The target is a coiled coil domain-containing protein from Cyanophyceae.

Target sequence: MTTQTPTNLSKQAYQERVKAELDKLNAQIDELKAKAQQAKADTEIQYQNQIEELTTKRDAAFKKLEELQEAGEDAWKDIQTGFELAWKDLQTSFENAINKFQ

Starting binder sequence: PSSEEALHRSFREARRIMRAHGFADDLIDDLLRWFMELMPPWMHEPMRRAFEAQRAEAAAESQ

Folding the sequences together gives this model.
């Protein structure tokens, strides 16, 4: 599996990840709704509980996209800078740990 | 400083920056998890420990 470098820390890449999550959740919700329509009362309640749980996750994912769309480009630049600094610190810390055992 | 201490400070600073821009902690946590997924697998466990410690610290500060 190829890991991505810090240069792939784009707003668009994260937005695409969340949009894929939304598509998956919507498909799962639609499947459960179809099952609920054909279910007996006790089983229908179980499907409705699962639908409610997935709907909550979908609404949270949609809120993430809203927050990103409302943020200015300066906000993302600061986030990207913070991630790049964390990445640099992680590489340095790991290299130091390896050298201690050599 | 230890690699885990350095990771903890980096996560704290990233959260501070994102909070300053008005991002909710749920979005911040998801962005940090996404960042961790981009790292090589051997880094995931120490990063997870540091992330969870920093997340707990931030949650305590919000109460």
């Amino acid at each position: 599996m190829t890991t991505q470098t810090p240069t792939n820390l784009s707003k668009q890449a994260y937005q695409e990840r969340v949009k894929a999550e939304l598509d998956k959740l919507n498909a799962q919700i639609d499947e459960l709704k179809a099952k609920a329509q054909q279910a007996k009362a006790d089983t229908e309640i179980q499907y409705q509980n699962q639908i409610e749980e997935l709907t909550t996750k979908r609404d949270a994912a949609f809120k993430k996209l809203e927050e990103l769309q409302e943020a200015g480009e300066d906000a993302w630049k600061d986030i990207q800078t913070g991630f790049e600094l964390a990445w640099k610190d992680l590489q340095t810390s790991f290299e130091n740990a390896i050298n201690k055992f050599q | 400083p230890s690699s885990e201490e350095a990771l903890h400070r980096s996560f704290r600073e990233a959260r501070r920056i994102m909070r300053a821009h008005g991002f909710a902690d749920d979005l911040i946590d998801d962005l940090l998890r996404w960042f961790m997924e981009l790292m090589p697998p051997w880094m995931h466990e120490p990063m997870r420990r540091a992330f969870e410690a920093q997340r707990a610290e931030a949650a305590a500060e919000s109460q």

All structures and binding effects here are computed predictions, plausible but unmeasured.

## Candidate 1

The starting binder, the first reference, receives L7A/W34E/W42E. Binder L7 touches target L90, W42 touches target F94, and W34 lies against target L9, A13, Y14, R17 and W76.

With these mutations in place, predicted binding stays about level, and the reference is unchanged. The candidate has no reliable placement on the target, so the tie is weak evidence that these side chains are dispensable.

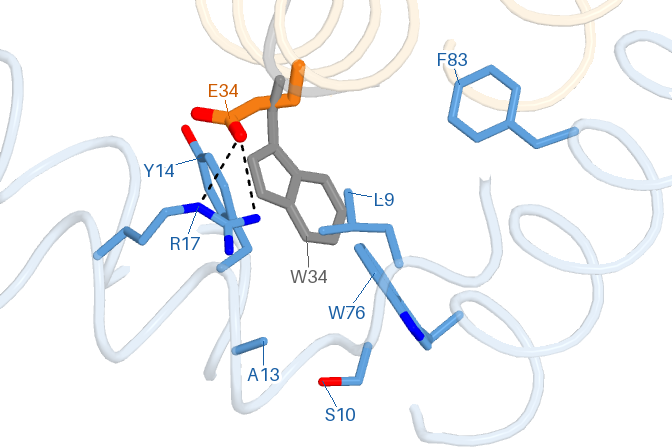
W34E near target L9, Y14, R17 and W76, with the old side chain gray, the new one orange and target residues blue. These views use one predicted model apiece and draw its polar contacts as dashes; the text follows the consensus of the predictions, so the two can differ.

## Candidate 2

W34A/M39F changes the same helix 2 tryptophan and a loop methionine that rests on target W87.

On this prediction, the pair would make binding weaker, and it is dropped. The new contacts are uncertain. Losing the broad indole ring may hurt, but candidate 1 loses it too and ties, so the cause stays open.

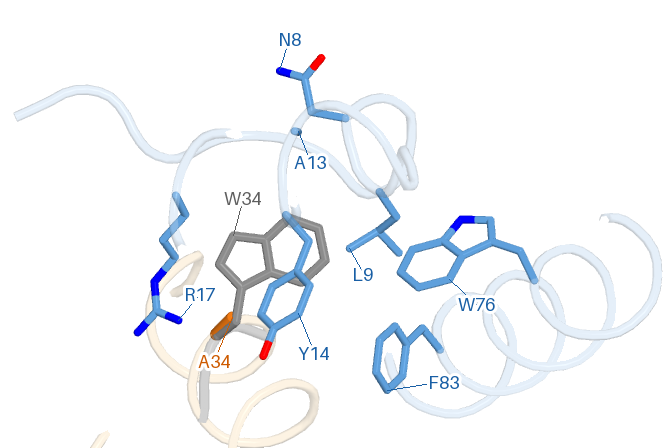
W34A overlaid on the reference pose, near target L9, Y14, R17 and W76.

## Candidate 3

H21Y/D30I replaces two polar residues. H21, in helix 1, touches target A75 and hydrogen-bonds to D78. D30, in helix 2, hydrogen-bonds to target Y14 and forms salt bridges with R17 and K64.

Prediction for H21Y/D30I versus the reference: worse, not kept. No dependable pose emerges. Isoleucine cannot make aspartate's polar bonds, a likely cost, though the bulkier tyrosine may contribute.

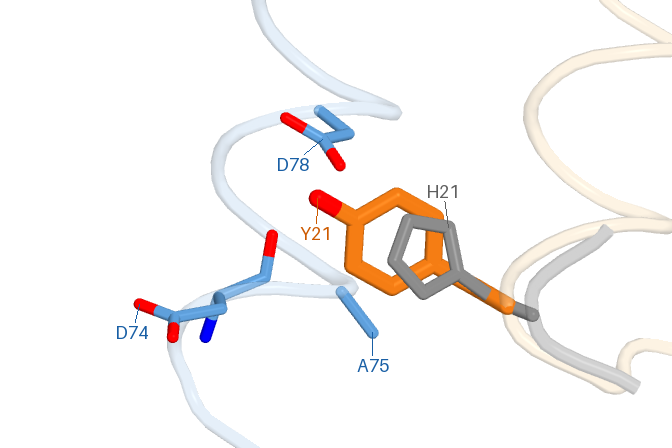
H21Y overlaid on the reference pose, beside target D74, A75 and D78.

## Candidate 4

Next is L7Y/D26K/L27K. Binder L7 contacts target L90. In helix 2, D26 grazes target K64, and L27 sits against target Y14, K64 and E67.

The takeaway is that predicted binding deteriorates, so the reference stands. The geometry is unresolved, but two new lysines near target K64 could repel it. The tyrosine's share is unknown.

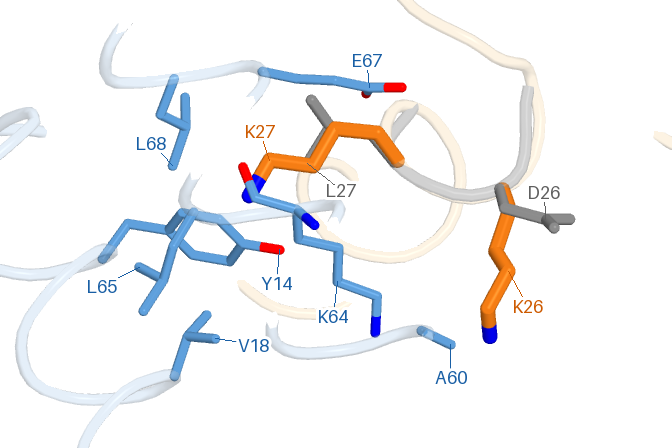
D26K/L27K overlaid on the reference pose, near target Y14, K64 and E67.

## Candidate 5

A14L enlarges a helix 1 alanine that has no consistent contact with the target.

With A14L in place, predicted binding rises sharply, and this candidate becomes the reference. Binder L14 reaches target G82 and F83. Glycine has no side chain, so leucine probably fills a hollow on the target helix while burying itself against the neighbouring aromatic ring.

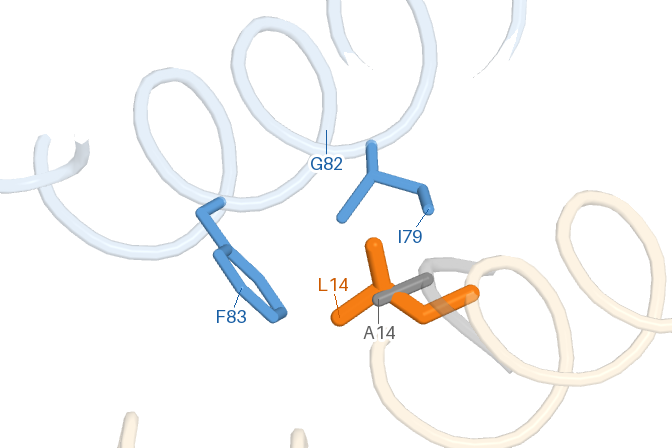
A14L with target I79, G82 and F83.

## Candidate 6

L38S changes a helix 2 leucine that only brushes target L9 and W87.

On this prediction, L38S would make binding little different, and it is not carried forward. Serine keeps a faint contact with target L9. The leucine presumably buries too little surface for its loss to matter.

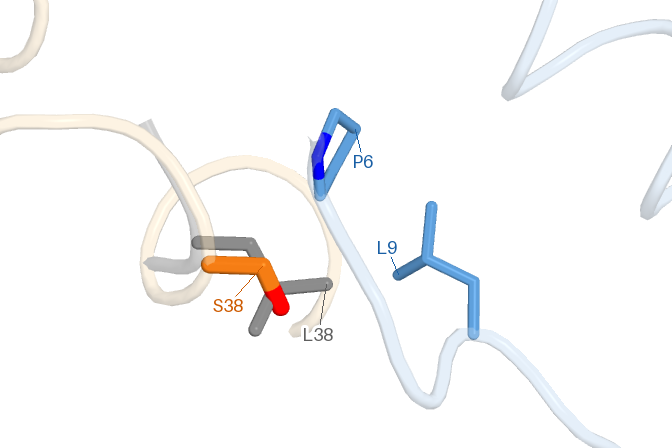
L38S with target P6 and L9.

## Candidate 7

L27R acts alone on the leucine lying against target Y14, K64 and E67.

Prediction for L27R versus the reference: far worse, not kept. The binder no longer has a well-defined position. Leucine likely suits the tyrosine ring and the hydrocarbon stems of the two charged residues, whereas arginine brings a charge that is costly to bury, even with target E67 nearby.

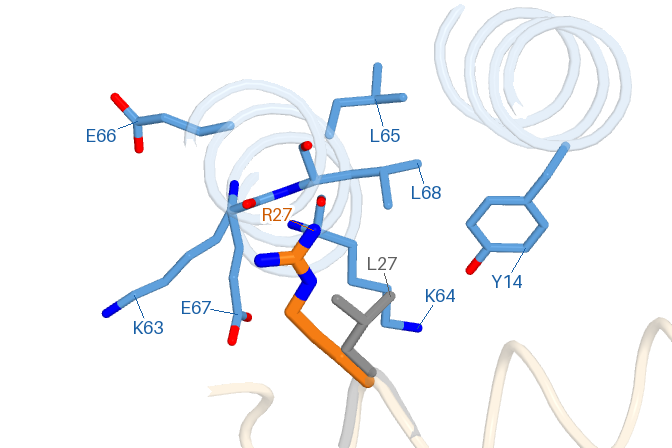
L27R overlaid on the reference pose, among target Y14, K64, E67 and L68.

## Candidate 8

S10F/D26E/L27Q spans two helices. Binder S10 skims target A86, D26 has no lasting contact in this reference, and L27 meets target Y14, K64 and E67.

The takeaway is that predicted binding deteriorates greatly, and the set is dropped. New contacts cannot be assigned with confidence. A polar replacement for L27 is the natural suspect given candidate 7, but it is not isolated here.

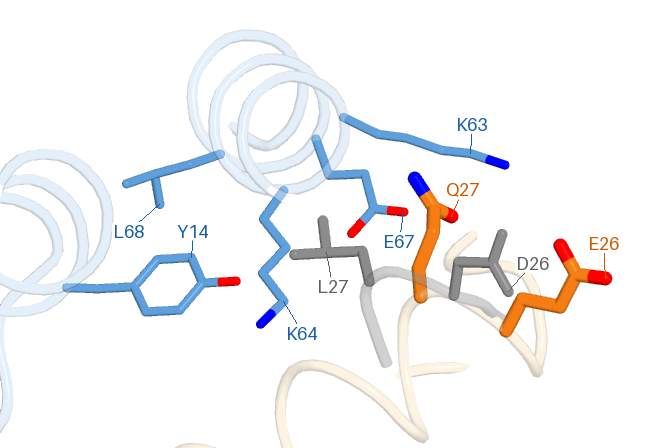
D26E/L27Q with target Y14, K64 and E67.

## Candidate 9

W42E is now tried alone, replacing the helix 3 tryptophan that leans on target F94.

With W42E in place, predicted binding stays about level, so the reference keeps W42. Glutamate still lies against target F94, suggesting that this contact does not need an aromatic ring.

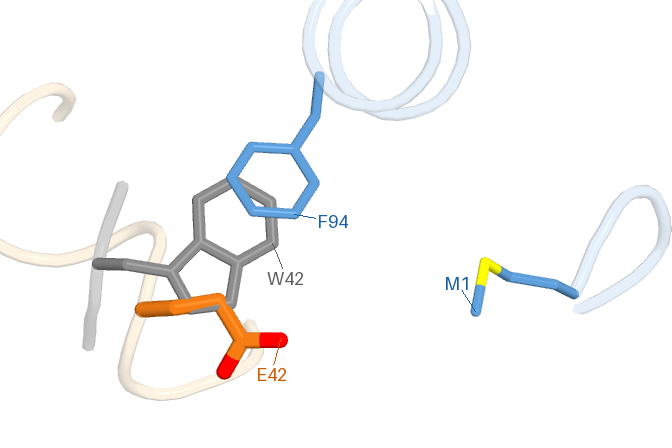
W42E with target M1 and F94.

## Candidate 10

W34M replaces the ring that, in this reference, spans target L9, A13, Y14, R17, W76 and F83.

On this prediction, W34M would make binding weaker, and W34 stays. Methionine retains target L9, Y14 and R17 but loses A13, W76 and F83. The salt bridge from binder D30 to target R17 also disappears. A slender, flexible chain apparently cannot bridge the target's helices as the flat indole does.

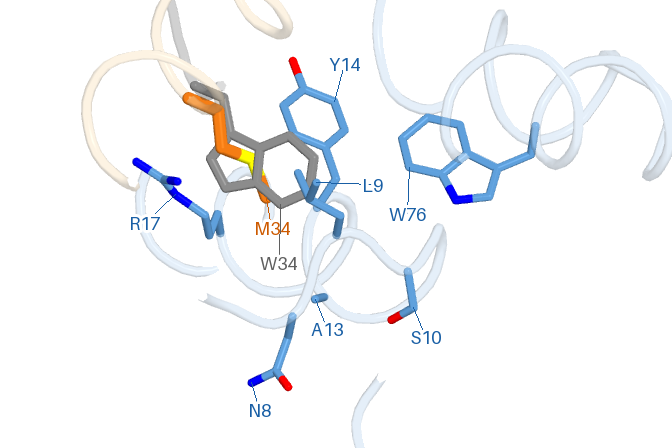
W34M with target L9, A13, Y14, R17 and W76.

## Candidate 11

L27K/L38F changes two helix 2 leucines. The first sits on target Y14, K64 and E67, and the second lightly touches target L9 and W87.

Prediction for L27K/L38F versus the reference: far worse, not kept. There is no trustworthy pose. The result fits a need for a nonpolar residue at binder position 27, leaving the effect of phenylalanine unknown.

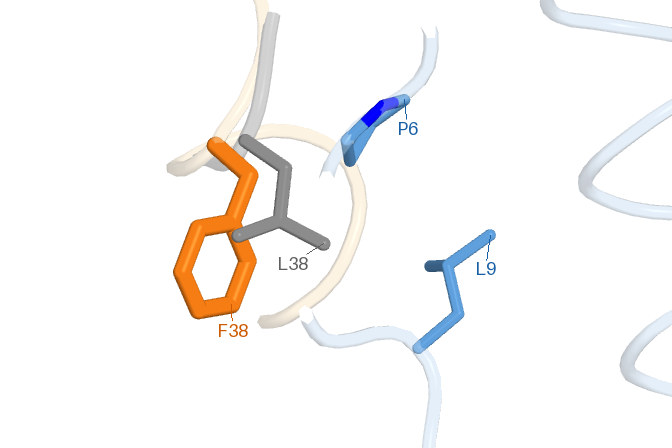
L38F overlaid on the reference pose, near target P6 and L9.

## Candidate 12

Next is S10W/I17L/D30A. Binder S10 grazes target A86, I17 rests on target D78, and D30 makes polar bonds with target Y14, R17 and K64.

The takeaway is that predicted binding deteriorates steeply, and the reference stands. The arrangement is too uncertain to read. Alanine cannot sustain the D30 network, and tryptophan might crowd target A86, so either could contribute.

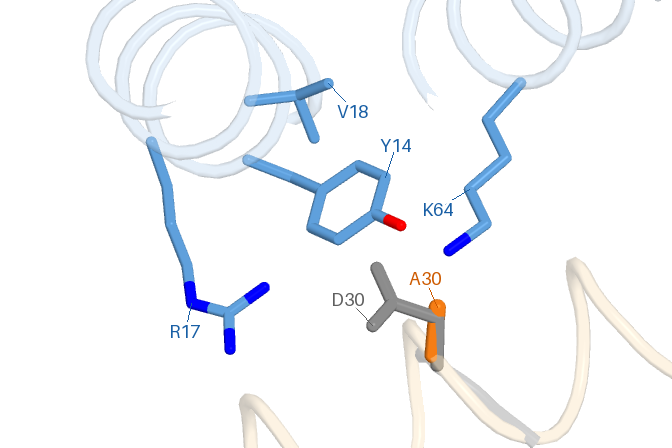
D30A overlaid on the reference pose, near target Y14, R17 and K64.

## Candidate 13

H21R replaces the histidine that nestles against target A75 and hydrogen-bonds to D78.

With H21R in place, predicted binding falls sharply, so H21 stays. Arginine could in principle pair with target D78, yet no convincing complex results. The site may need histidine's compact shape and hydrogen-bond geometry more than a positive charge.

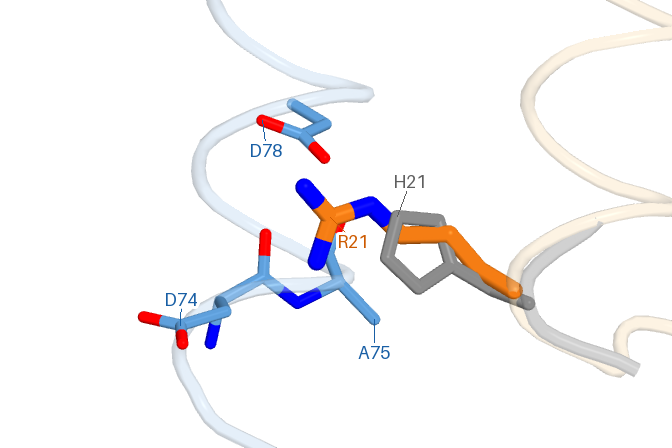
H21R overlaid on the reference pose, beside target D74, A75 and D78.

## Candidate 14

F23D/D30H/L31A alters the first loop and helix 2. Binder F23 covers target L68, A71, A75 and I79, D30 bonds with target Y14, R17 and K64, and L31 touches target Y14 and W76.

On this prediction, the set would make binding much weaker, and it is dropped. The pose is unsettled. A carboxylate facing a nonpolar patch, lost salt bridges and reduced packing are all plausible costs that cannot be separated here.

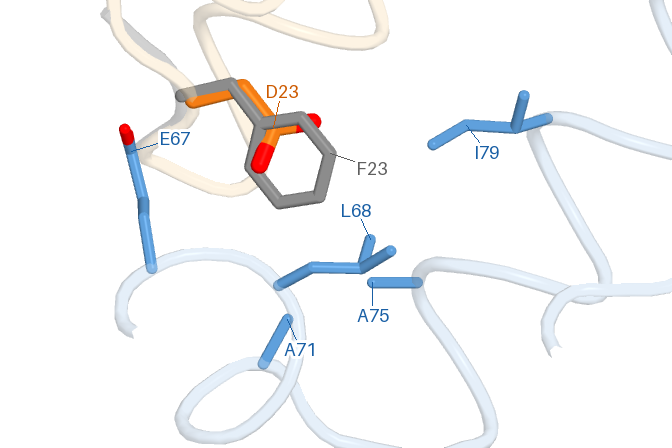
F23D overlaid on the reference pose, near target L68, A71, A75 and I79.

## Candidate 15

L7A/L38I shortens the leucine on target L90 and reshapes the one that brushes target L9 and W87.

Prediction for L7A/L38I versus the reference: better, and both mutations join A14L in the new reference. A7 keeps only a light touch on target L90, while I38 skims target N8, L9 and W87. Binder F35 now reaches target L90. A small repacking may explain the gain, but neither mutation can be credited alone.

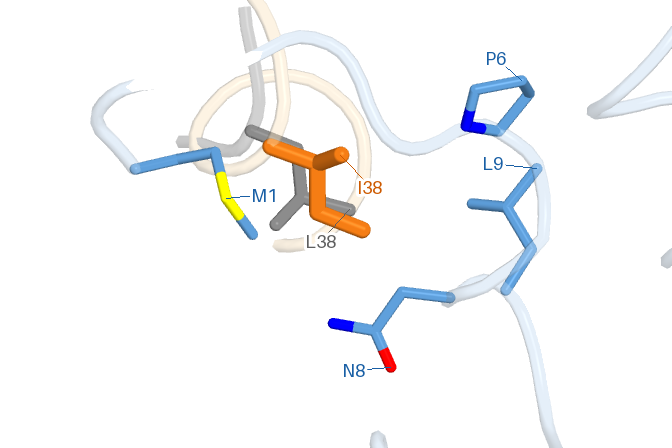
L38I with target P6, N8 and L9.

## Candidate 16

Next is H21V/F23V/P41F. Binder H21 engages target A75 and D78, F23 covers target L68, A71 and I79, and P41, in helix 3, has no regular target partner.

The takeaway is that predicted binding deteriorates severely, and the reference is unchanged. No firm placement is available. Valine cannot supply histidine's hydrogen bond or phenylalanine's reach, which probably matters, and removing proline might also affect the binder's shape.

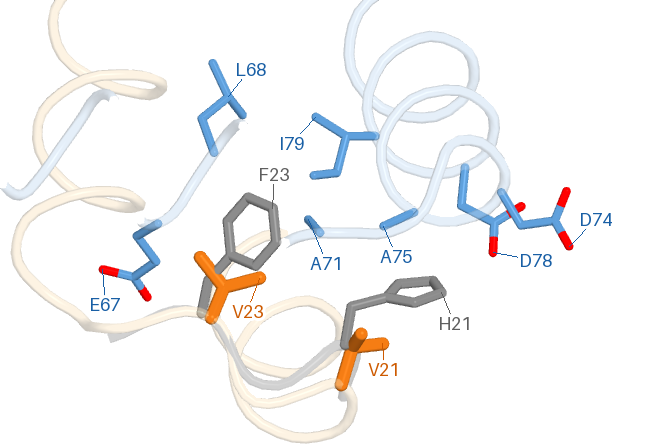
H21V/F23V overlaid on the reference pose, near target L68, A71, A75, D78 and I79.

## Candidate 17

S3F/A24S/E37G changes three separate sites. In this reference, S3 in helix 1 touches target F94, the backbone of loop residue A24 hydrogen-bonds to target E67, and E37 in helix 2 forms a salt bridge with target R17.

With these mutations in place, predicted binding rises, and all three are kept. F3 lies across target L90, S93 and F94. S24 retains the backbone bond and adds a side-chain hydrogen bond to target E67, while G37 loses the salt bridge. The added packing and hydrogen bond may outweigh that loss, though the individual effects are unknown.

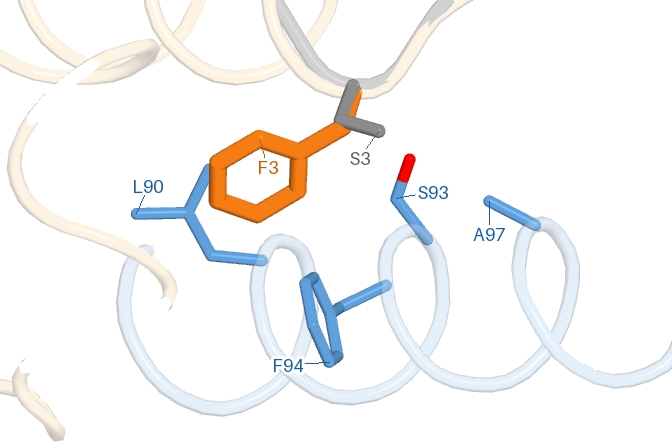
S3F with target L90, S93, F94 and A97.

## The resulting design

Candidate 17 ranks best overall. It carries S3F/L7A/A14L/A24S/E37G/L38I, has a confidently modelled interface, and is predicted to bind far better than the start.

Final binder sequence: PSFEEAAHRSFRELRRIMRAHGFSDDLIDDLLRWFMGIMPPWMHEPMRRAFEAQRAEAAAESQ

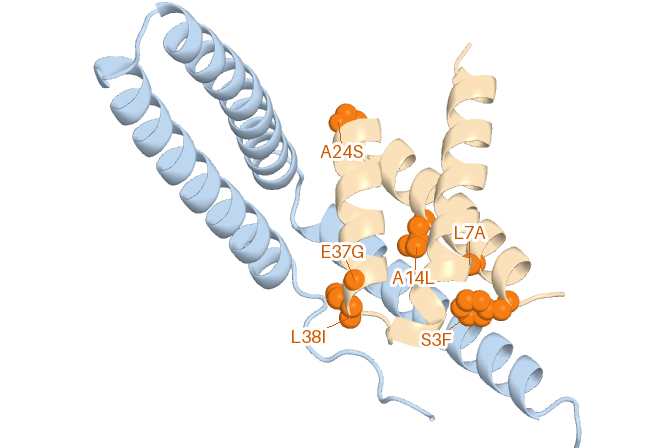
The whole final complex, with the target pale blue, the binder pale orange and side chains that differ from the start as orange spheres.

## What the target wants

The predictions favor a binder that covers the target's nonpolar helical surface with closely fitted side chains. Single mutations give the clearest support to leucine at binder position 14 against target G82 and F83, leucine at 27 against target Y14, K64 and E67, and histidine at 21 bonded to target D78. With L14 present, tryptophan is preferred over methionine at 34, where it reaches from target L9 and Y14 across to W76 and F83.

Combined mutations give less direct support to binder F23 on the patch around target I79, L31 on target Y14 and W76, and D30 bonded to target Y14 and K64. The favored combinations also include an aromatic residue at binder position 3 beside target F94, serine at 24 beside target E67, and A7 together with I38. Binder M18 and F35 contact target F83 but are never varied. Positions 38 and 42 each tolerate a polar replacement, and the salt bridge from 37 appears dispensable.

The predictions argue against charged or polar residues at binder position 27, replacing H21 or D30, and shrinking F23. Nearby target carboxylates are not enough reason to add arginine, which greatly weakens predicted binding at both 21 and 27.